Interviewer: What is the starting design, and how does it sit on its target?

Designer: It is a nanobody with no convincing placement on the target, a T6SS immunity protein Tdi1 C-terminal domain-containing protein from Methylobacterium. All structures and outcomes here come from computational prediction, and real binding may differ.

Interviewer: Numbering runs sequentially along each chain, with no antibody scheme. The target is: MLSKVGVSSWLDGIFRTCDPELIWPSLDDALDGKNLLQPSDCVPYLISAFGVVYAWNAVIGAIKFDFQRGRITCFEDPNVENHVNNEGSFLAPFIAEKDTYDEYGLYDAAVKKFGPLSENQIFSFAPIFALGGQPEHSNLIVTDVRAHLALLAQPQEFDILHFDSERYPGGFERIE

The starting binder is: EVQLVESGGGLVQAGGSLRLSCVASGITIYGDFMAWYRQPPGNERDWVATIEGGKTFYADSVKGRFTVSRDNAKNTLYLQMNSLEPEDTATYYCWDDDRRIWGQGTLVTVSS

Folding the sequences together gives this model.
């Protein structure tokens, strides 16, 4: 059986496995000044076409880094000890539907305009959101992943959120 | 000017259904972290549902009855409300967390 997730299944190209050495410096940028998570404890393993990075943390499982918005989302509370059975969170991106990860509804348009991404590329927007940009077709760009994630991180102070729709009235709480 | 405008509220009998819309203007809401809240008469706003990317989350009181969705082509957030109960009576508000703006609200009244 292809069991639960095919290793090379990228949801029609929206997600890719990533080279940790290429992406890790961007996690360092995102976590600069943060105390709850250390970059050395977060191993990047997937990147979306629009620069969302999933990293694995041995204690709390998968962590979502949204560089466009300056948000880091934990699905387990990093302030609580005794996290077990985090393996499901690692696999969630591999089994989710394509539309779950096409946040802007622009993936097909971007591929039509620029072609499929090469290994070191992402789609993004100019200007970046932190500088007033919006996710519109006319603003689409294709760019180098390492340089662009650094550019996205520079003007932002990232928030760390714990997302738990059963626990929090708004579905999340900013924890750092 | 940036606005969120809710519509689709009204009077409905218990067991009925309504679909609320939240139309954005002046911004594109694609991918935004958005939510529905409701304010029962004389009470505080309560969280109802959240959409973050393609993932959806619900308050326990509405799970299985309500569905949040987004139509990027129409720049519109929806709340499909089924099996309505009198306790669902409230003004329903759309919230865009990325922009930190509220809609003006649409009243839903569920009669027994």
């Amino acid at each position: 059986m292809l069991s639960k997730v095919g290793v090379s299944s990228w949801l029609d190209g929206i997600f890719r496995t990533c080279d940790p050495e290429l992406i890790w410096p961007s996690l360092d940028d995102a976590l600069d000044g943060k105390n709850l998570l250390q970059p050395s404890d977060c191993v990047p393993y997937l990147i979306s076409a629009f620069g969302v990075v999933y990293a694995w943390n041995a204690v709390i499982g998968a962590i979502k880094f949204d560089f466009q918005r300056g948000r880091i989302t934990c699905f387990e509370d990093p302030n609580v000890e005794n996290h077990v059975n985090n393996e499901g969170s690692f696999l969630a991106p591999f089994i989710a539907e394509k539309d779950t990860y096409d946040e802007y509804g622009l993936y097909d348009a971007a591929v039509k305009k620029f072609g499929p991404l090469s290994e070191n590329q992402i789609f993004s927007f100019a200007p970046i959101f932190a500088l007033g940009g919006q996710p519109e077709h006319s603003n689409l760009i294709v760019t180098d992943v390492r340089a662009h994630l650094a550019l996205l991180a520079q003007p932002q102070e990232f928030d760390i959120l714990h997302f738990d729709s059963e626990r929090y009235p708004g579905g999340f709480e900013r924890i750092e | 000017e940036v606005q969120l405008v809710e519509s689709g509220g009204g009077l409905v009998q218990a067991g009925g259904s309504l679909r609320l819309s939240c139309v954005a203007s002046g911004i594109t809401i694609y991918g935004d972290f958005m939510a529905w809240y409701r304010q029962p008469p004389g009470n505080e706003r309560d969280w109802v549902a959240t959409i973050e990317g393609g993932k959806t989350f619900y308050a326990d009181s509405v799970k299985g009855r309500f569905t949040v969705s987004r139509d990027n082509a129409k720049n519109t957030l929806y709340l499909q409300m089924n099996s309505l109960e009198p306790e669902d009576t409230a003004t329903y508000y759309c919230w865009d967390d990325d922009r930190r703006i509220w809609g003006q609200g649409t009243l839903v009244t569920v009669s027994s």

Each step edits the best design so far, the template. First come F33I and K55W. For predicted binding, is that an upgrade or a downgrade?

Designer: A large upgrade, and both edits carry forward. The binder now has a defined pose. In CDR1, I33 rests against target R71 and F172. In CDR2, W55 hydrogen-bonds to target Y54 and packs against Y54, K64, P93, A96 and T100. Tryptophan's broad ring and NH plausibly suit that partly nonpolar patch, though this step cannot divide the credit.

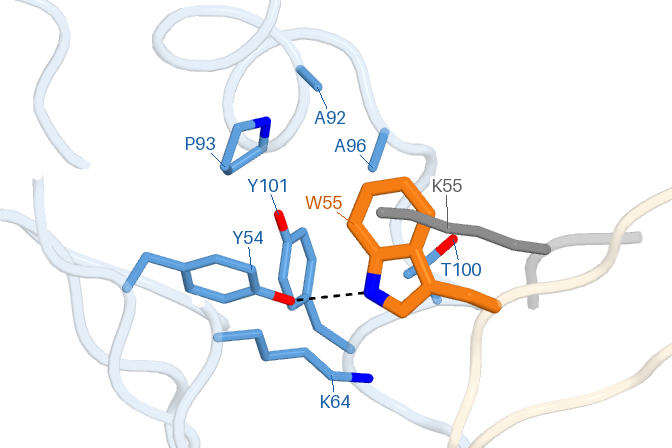
K55W near target Y54, P93 and A96, with the old side chain gray, the new one orange and target residues blue. Throughout, dashed lines are the polar contacts of just the one model drawn; the discussion ignores those that don't recur across predictions.

Interviewer: Does G54S, in CDR2, weaken or strengthen predicted binding?

Designer: It weakens it. The glycine's backbone hydrogen-bonds to target E103, whereas serine leans on target Y101. The pose moves, and binder Y30 leaves target F129, G133 and Q134 for the stretch around Y104. Even a small side chain may disturb this loop.

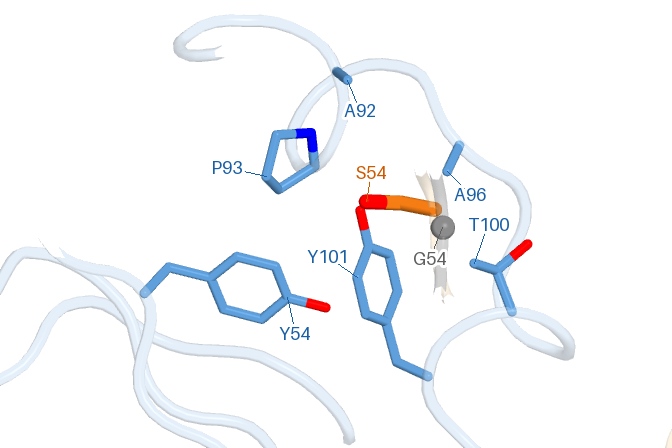
G54S near target T100 and Y101, with the old binder laid onto the new pose.

Interviewer: How does T50V with W55Y stack up against the template in the predictions?

Designer: Far behind it. In CDR2, V50 keeps threonine's contact with target F172 and adds F163. But Y55 lies against target F75 and A92, giving up tryptophan's hydrogen bond and packing, and the binder repositions. Either edit could be responsible.

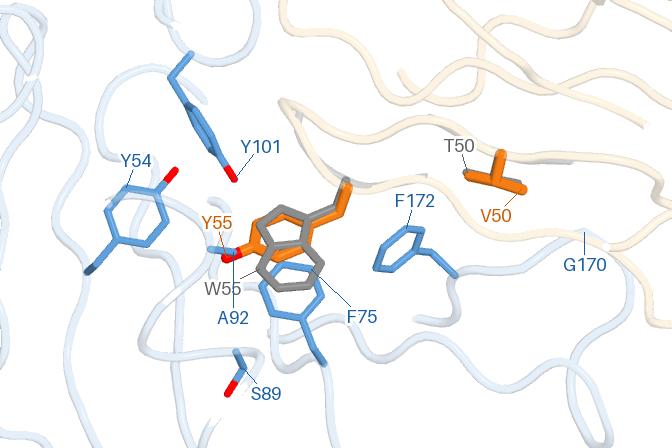
W55Y and T50V near target F75, A92 and F172, with the old binder laid onto the new pose.

Interviewer: Is G31L, in CDR1, a predicted upgrade or downgrade?

Designer: An upgrade, so it joins the template. Leucine keeps the backbone hydrogen bond to target R71 and reaches target F129, probably burying hydrophobic surface that glycine cannot cover. Binder R70 gains a salt bridge to target E103, while binder G54 loses its bond to that residue.

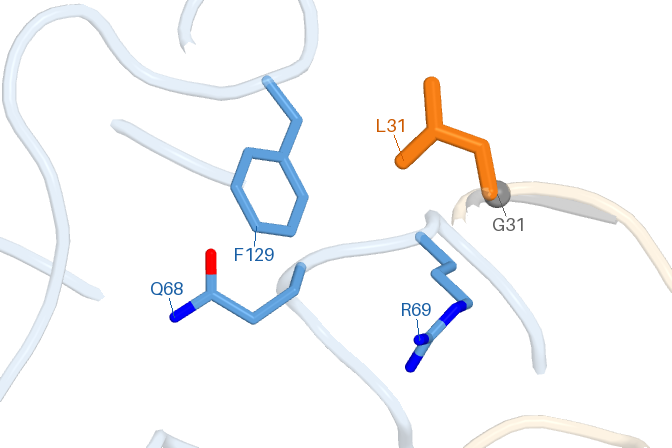
G31L with target Q68, R69 and F129.

Interviewer: Are Y30V and D97W together expected to weaken or strengthen binding?

Designer: To strengthen it, and both stay. V30 retains the backbone bond to target R69 but packs on target Y104, replacing tyrosine's contacts with F129, G133 and P135. Binder T28 now engages target Q134 and P135. In CDR3, D97 has no lasting partner, whereas W97 lies against target L161, F172 and E173 and hydrogen-bonds to the backbone of P169 and F172. That looks like a useful anchor, although neither edit is tested alone.

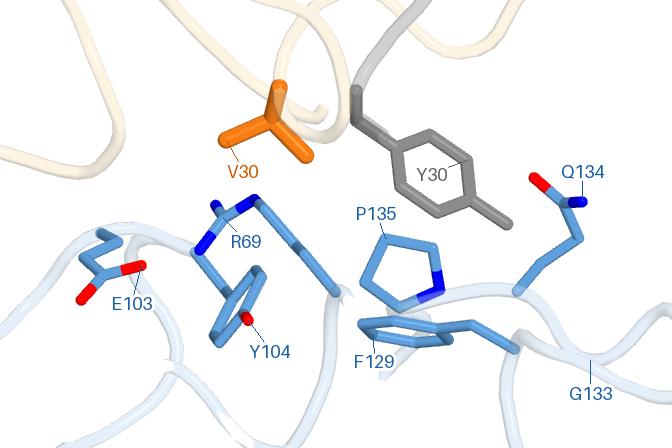
Y30V with target R69, Y104, F129 and P135.

Interviewer: Where do the predictions put V30P relative to the template?

Designer: Far behind. Proline keeps valine's contacts with target R69 and Y104 and adds P135, but the pose changes. Binder T28 and L31 lose their partners, and binder D32 pairs with target R71 while nearing the like-charged D66. Proline's rigid backbone may reshape CDR1.

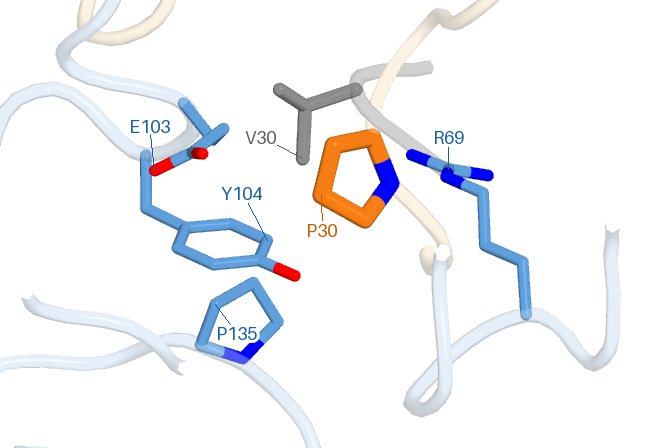
V30P with target R69, Y104 and P135.

Interviewer: Is I33T with G54R an upgrade or a downgrade for modelled binding?

Designer: A large downgrade, with no reliable pose left. In the template, I33 packs on target R71 and F172, and G54 only grazes target T100 and E103. Threonine offers less hydrophobic surface and arginine adds bulk, but there are no dependable new contacts to explain the result.

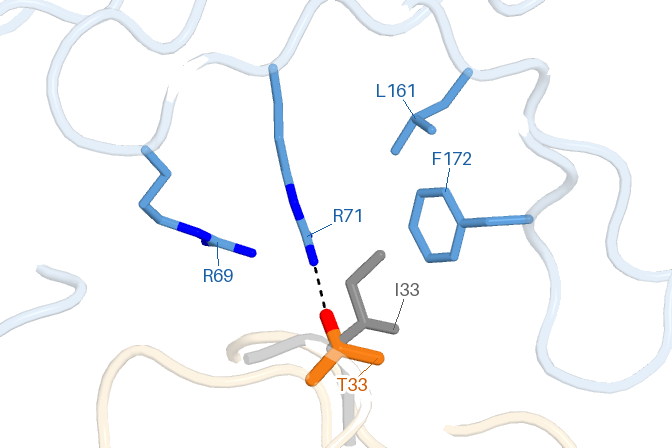
I33T with target R71, L161 and F172.

Interviewer: Do G53L and F57L, both in CDR2, weaken or strengthen predicted binding?

Designer: They weaken it greatly. L53 presses on target R69 and E103, which glycine only brushes. F57 spans target F75, F163 and F172, but L57 reaches just F163. Binder W55 also loses target Y54. Crowding at 53, poorer aromatic coverage at 57, or both could be the cause.

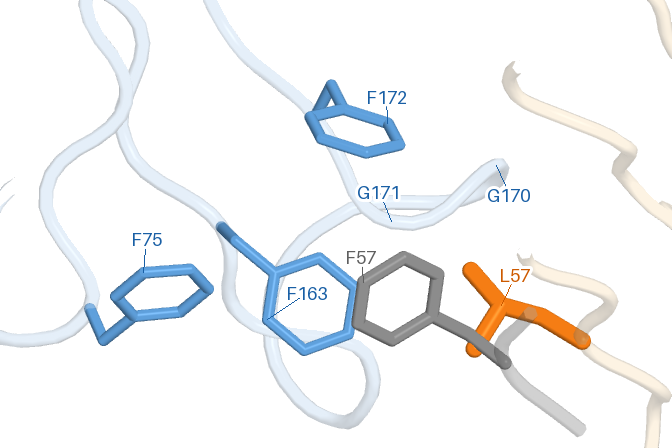
F57L with target F75, F163 and F172.

Interviewer: How does W55M compare with the template on predicted binding?

Designer: It falls behind. Methionine touches target K64 and F75, without tryptophan's hydrogen bond to Y54 or its packing on Y54, A92, P93, A96 and T100. Binder N72 also lets go of target Y104. This single edit suggests that a hydrophobic side chain alone is not enough here.

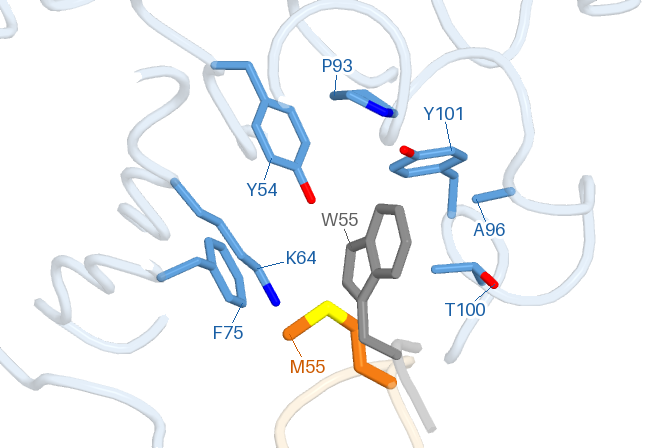
W55M with target Y54, K64, F75 and P93.

Interviewer: W55K and W97D restore starting residues. A predicted upgrade or downgrade?

Designer: A large downgrade. K55 scarcely reaches target T100. D97 forms a salt bridge with target R174 but gives up tryptophan's packing and bonds around F172, and the binder shifts. An ion pair apparently cannot make up for losing both rings.

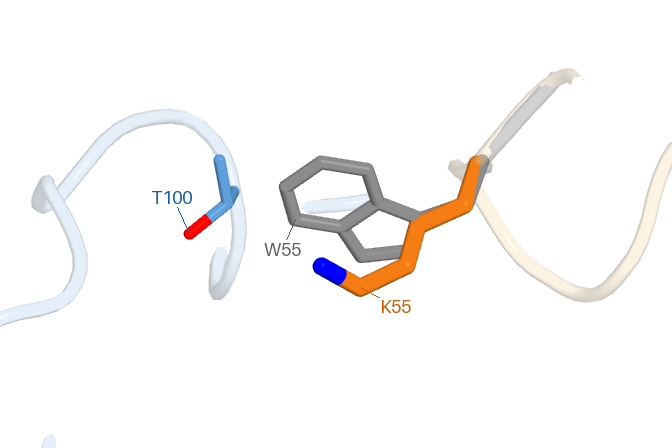
W55K near target T100, with the old binder laid onto the new pose.

Interviewer: Does G54E weaken or strengthen binding in the model?

Designer: It weakens it sharply. Where glycine makes little contact, glutamate bonds to target Y54, forms a salt bridge with K64 and packs on Y101. It also makes a backbone bond to target E103, but brings like charges together there. Binder W55 loses target A96 and T100, so the new contacts may come at its expense.

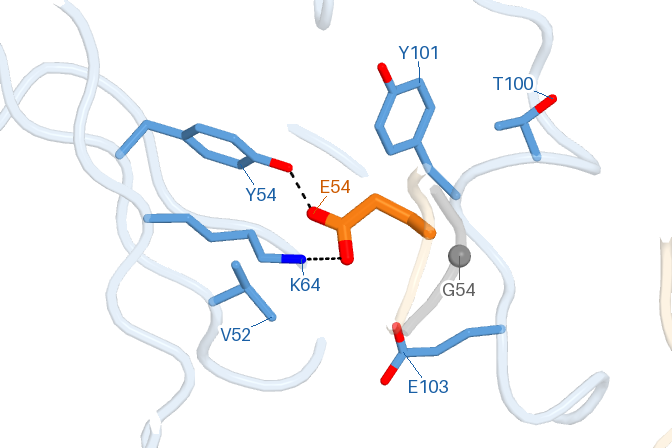
G54E with target Y54, K64, Y101 and E103.

Interviewer: How does V30E with W55K stack up in the predictions?

Designer: Far behind the template. E30 trades target R69 and Y104 for P135, and binder T28 loses its hold. K55 keeps only target T100 from tryptophan's patch. Both edits put charges where hydrophobic groups pack, and their effects cannot be separated.

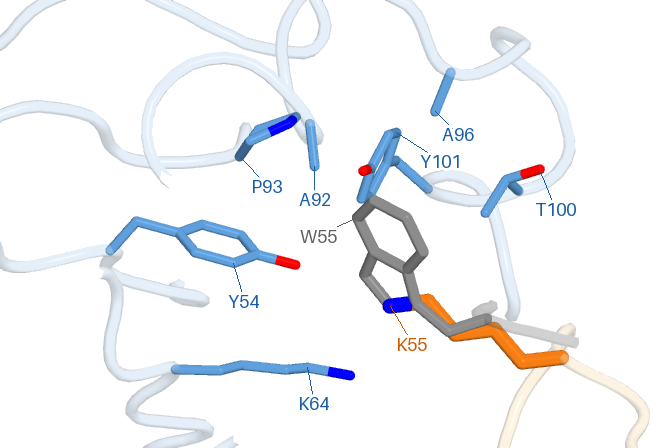
W55K with target Y54, P93, A96 and T100.

Interviewer: Is T28I with G54S expected to be an upgrade or a downgrade?

Designer: A large downgrade. In CDR1, I28 packs on target Q134 and P135 but lacks the hydroxyl for threonine's bond to Q134. S54 settles against target T100. That serine already fares worse alone on an earlier template, so the cost of I28 is uncertain.

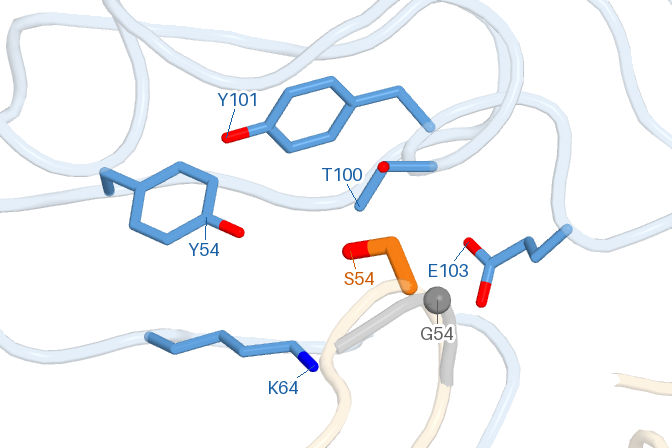
G54S with target T100, Y101 and E103.

Interviewer: Do T28D and W55Y weaken or strengthen predicted binding?

Designer: They weaken it a great deal. D28 keeps the bond to target Q134 but loses P135. Y55 hydrogen-bonds to target Y54 and Y101 and touches T100, yet misses A92, P93 and A96. Binder F57 also leaves target F75. Hydrogen bonds seem a poor substitute for the lost packing.

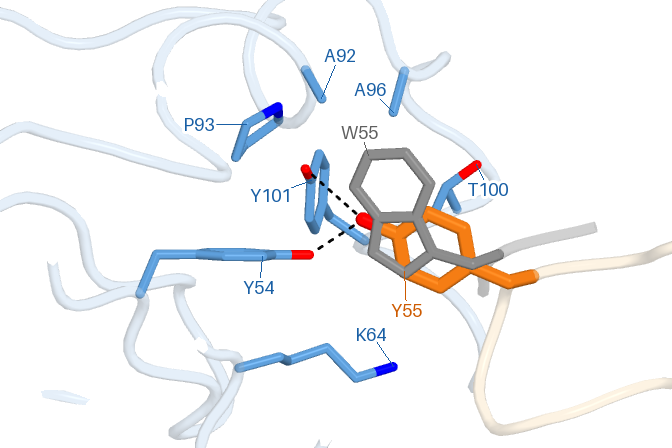
W55Y with target Y54, P93, T100 and Y101.

Interviewer: Where does L31M with G54H stand on modelled binding?

Designer: Far behind the template. M31 keeps target F129 and adds R69. Unlike glycine, H54 bonds to the target backbone from D102 to Y104. Meanwhile binder T28 loses its contacts and W55 loses target A92. I suspect position 54 again, but methionine may contribute.

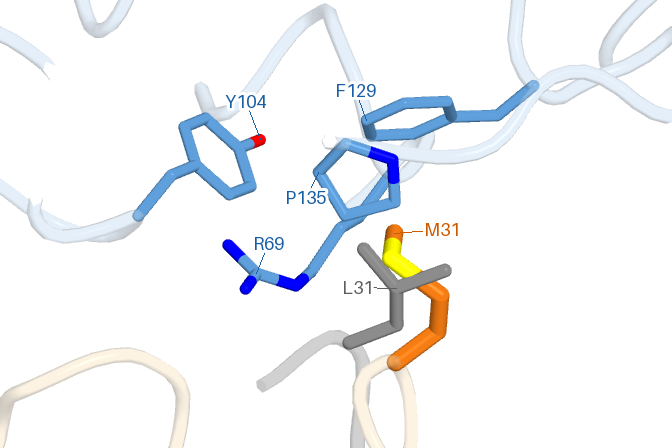
L31M with target R69, Y104 and F129.

Interviewer: Is I33F with W55K a predicted upgrade or downgrade?

Designer: A large downgrade. This reverses the first step. F33 keeps target R71 and F172 and adds L161, but K55 hardly meets target T100. The pose moves, parting binder L31 from target F129. The other retained edits evidently cannot compensate.

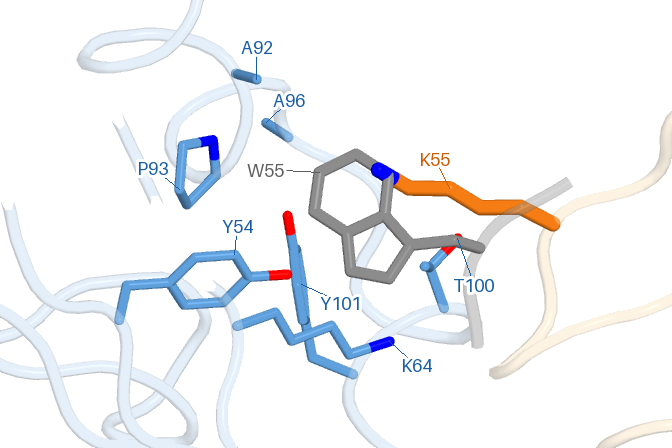
W55K with target Y54, A92, P93 and T100.

Interviewer: Are I33L and E52V expected to weaken or strengthen binding?

Designer: To weaken it greatly. L33 keeps target F172 but loses R71. In CDR2, V52 packs on target F75 and F172. It escapes glutamate's closeness to target D66 but forfeits the salt bridge to K64, which binder D32 takes up in an altered pose. Shape at 33 or charge at 52 may matter.

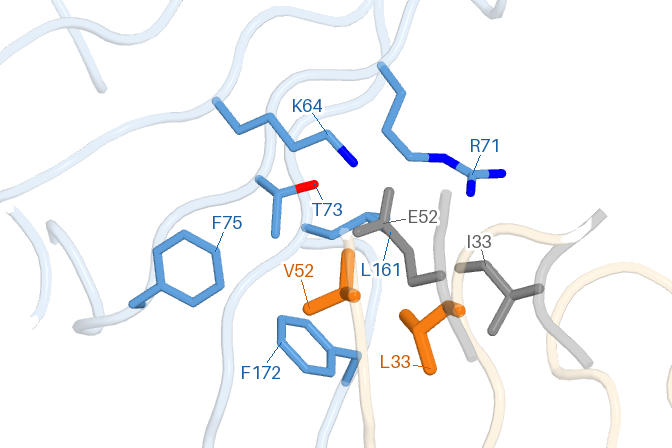
E52V and I33L with target K64, R71, F75 and F172.

Interviewer: How does I33F with W55F stack up on predicted binding?

Designer: Far behind the template. F33 again adds target L161. F55 touches target T100 and Y101, but has no donor for Y54 and misses A92, P93 and A96. An aromatic ring alone seems insufficient, though F33 may share the blame.

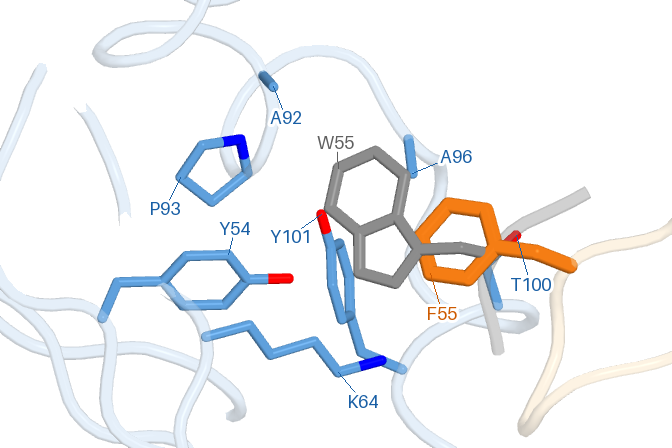
W55F with target Y54, P93, T100 and Y101.

Interviewer: Which design is best overall?

Designer: The one carrying Y30V, G31L, F33I, K55W and D97W. It is predicted to bind far better than the start, with a confidently modelled interface.

Its sequence is: EVQLVESGGGLVQAGGSLRLSCVASGITIVLDIMAWYRQPPGNERDWVATIEGGWTFYADSVKGRFTVSRDNAKNTLYLQMNSLEPEDTATYYCWDWDRRIWGQGTLVTVSS

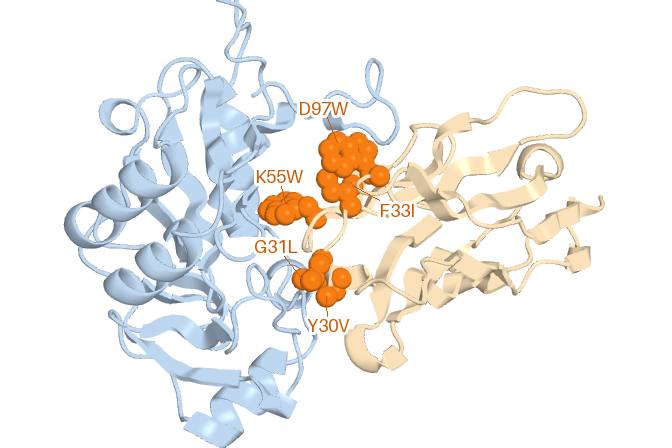
The whole final complex, with the target pale blue, the binder pale orange and side chains that differ from the start as orange spheres.

Interviewer: What does this target want from a binder?

Designer: The predictions favor hydrophobic packing backed by a few well-placed polar bonds. Binder W55 should cover the target's helical patch at A92, P93 and A96 while bonding to Y54. Binder I33, F57 and W97 supply branched and aromatic side chains around target F172, and L31 covers target F129. Single edits support W55 and L31, while the case for the others rests on paired edits.

At the edges, the favored design has a compact V30 against target Y104, the T28 hydroxyl bonded to target Q134, and acidic E52 and D98 paired with target K64 and R71. The predictions argue against proline at binder position 30, against replacing W55 with a smaller ring or a flexible chain, and against adding a side chain at G54. New contacts tend not to pay when they displace these anchors.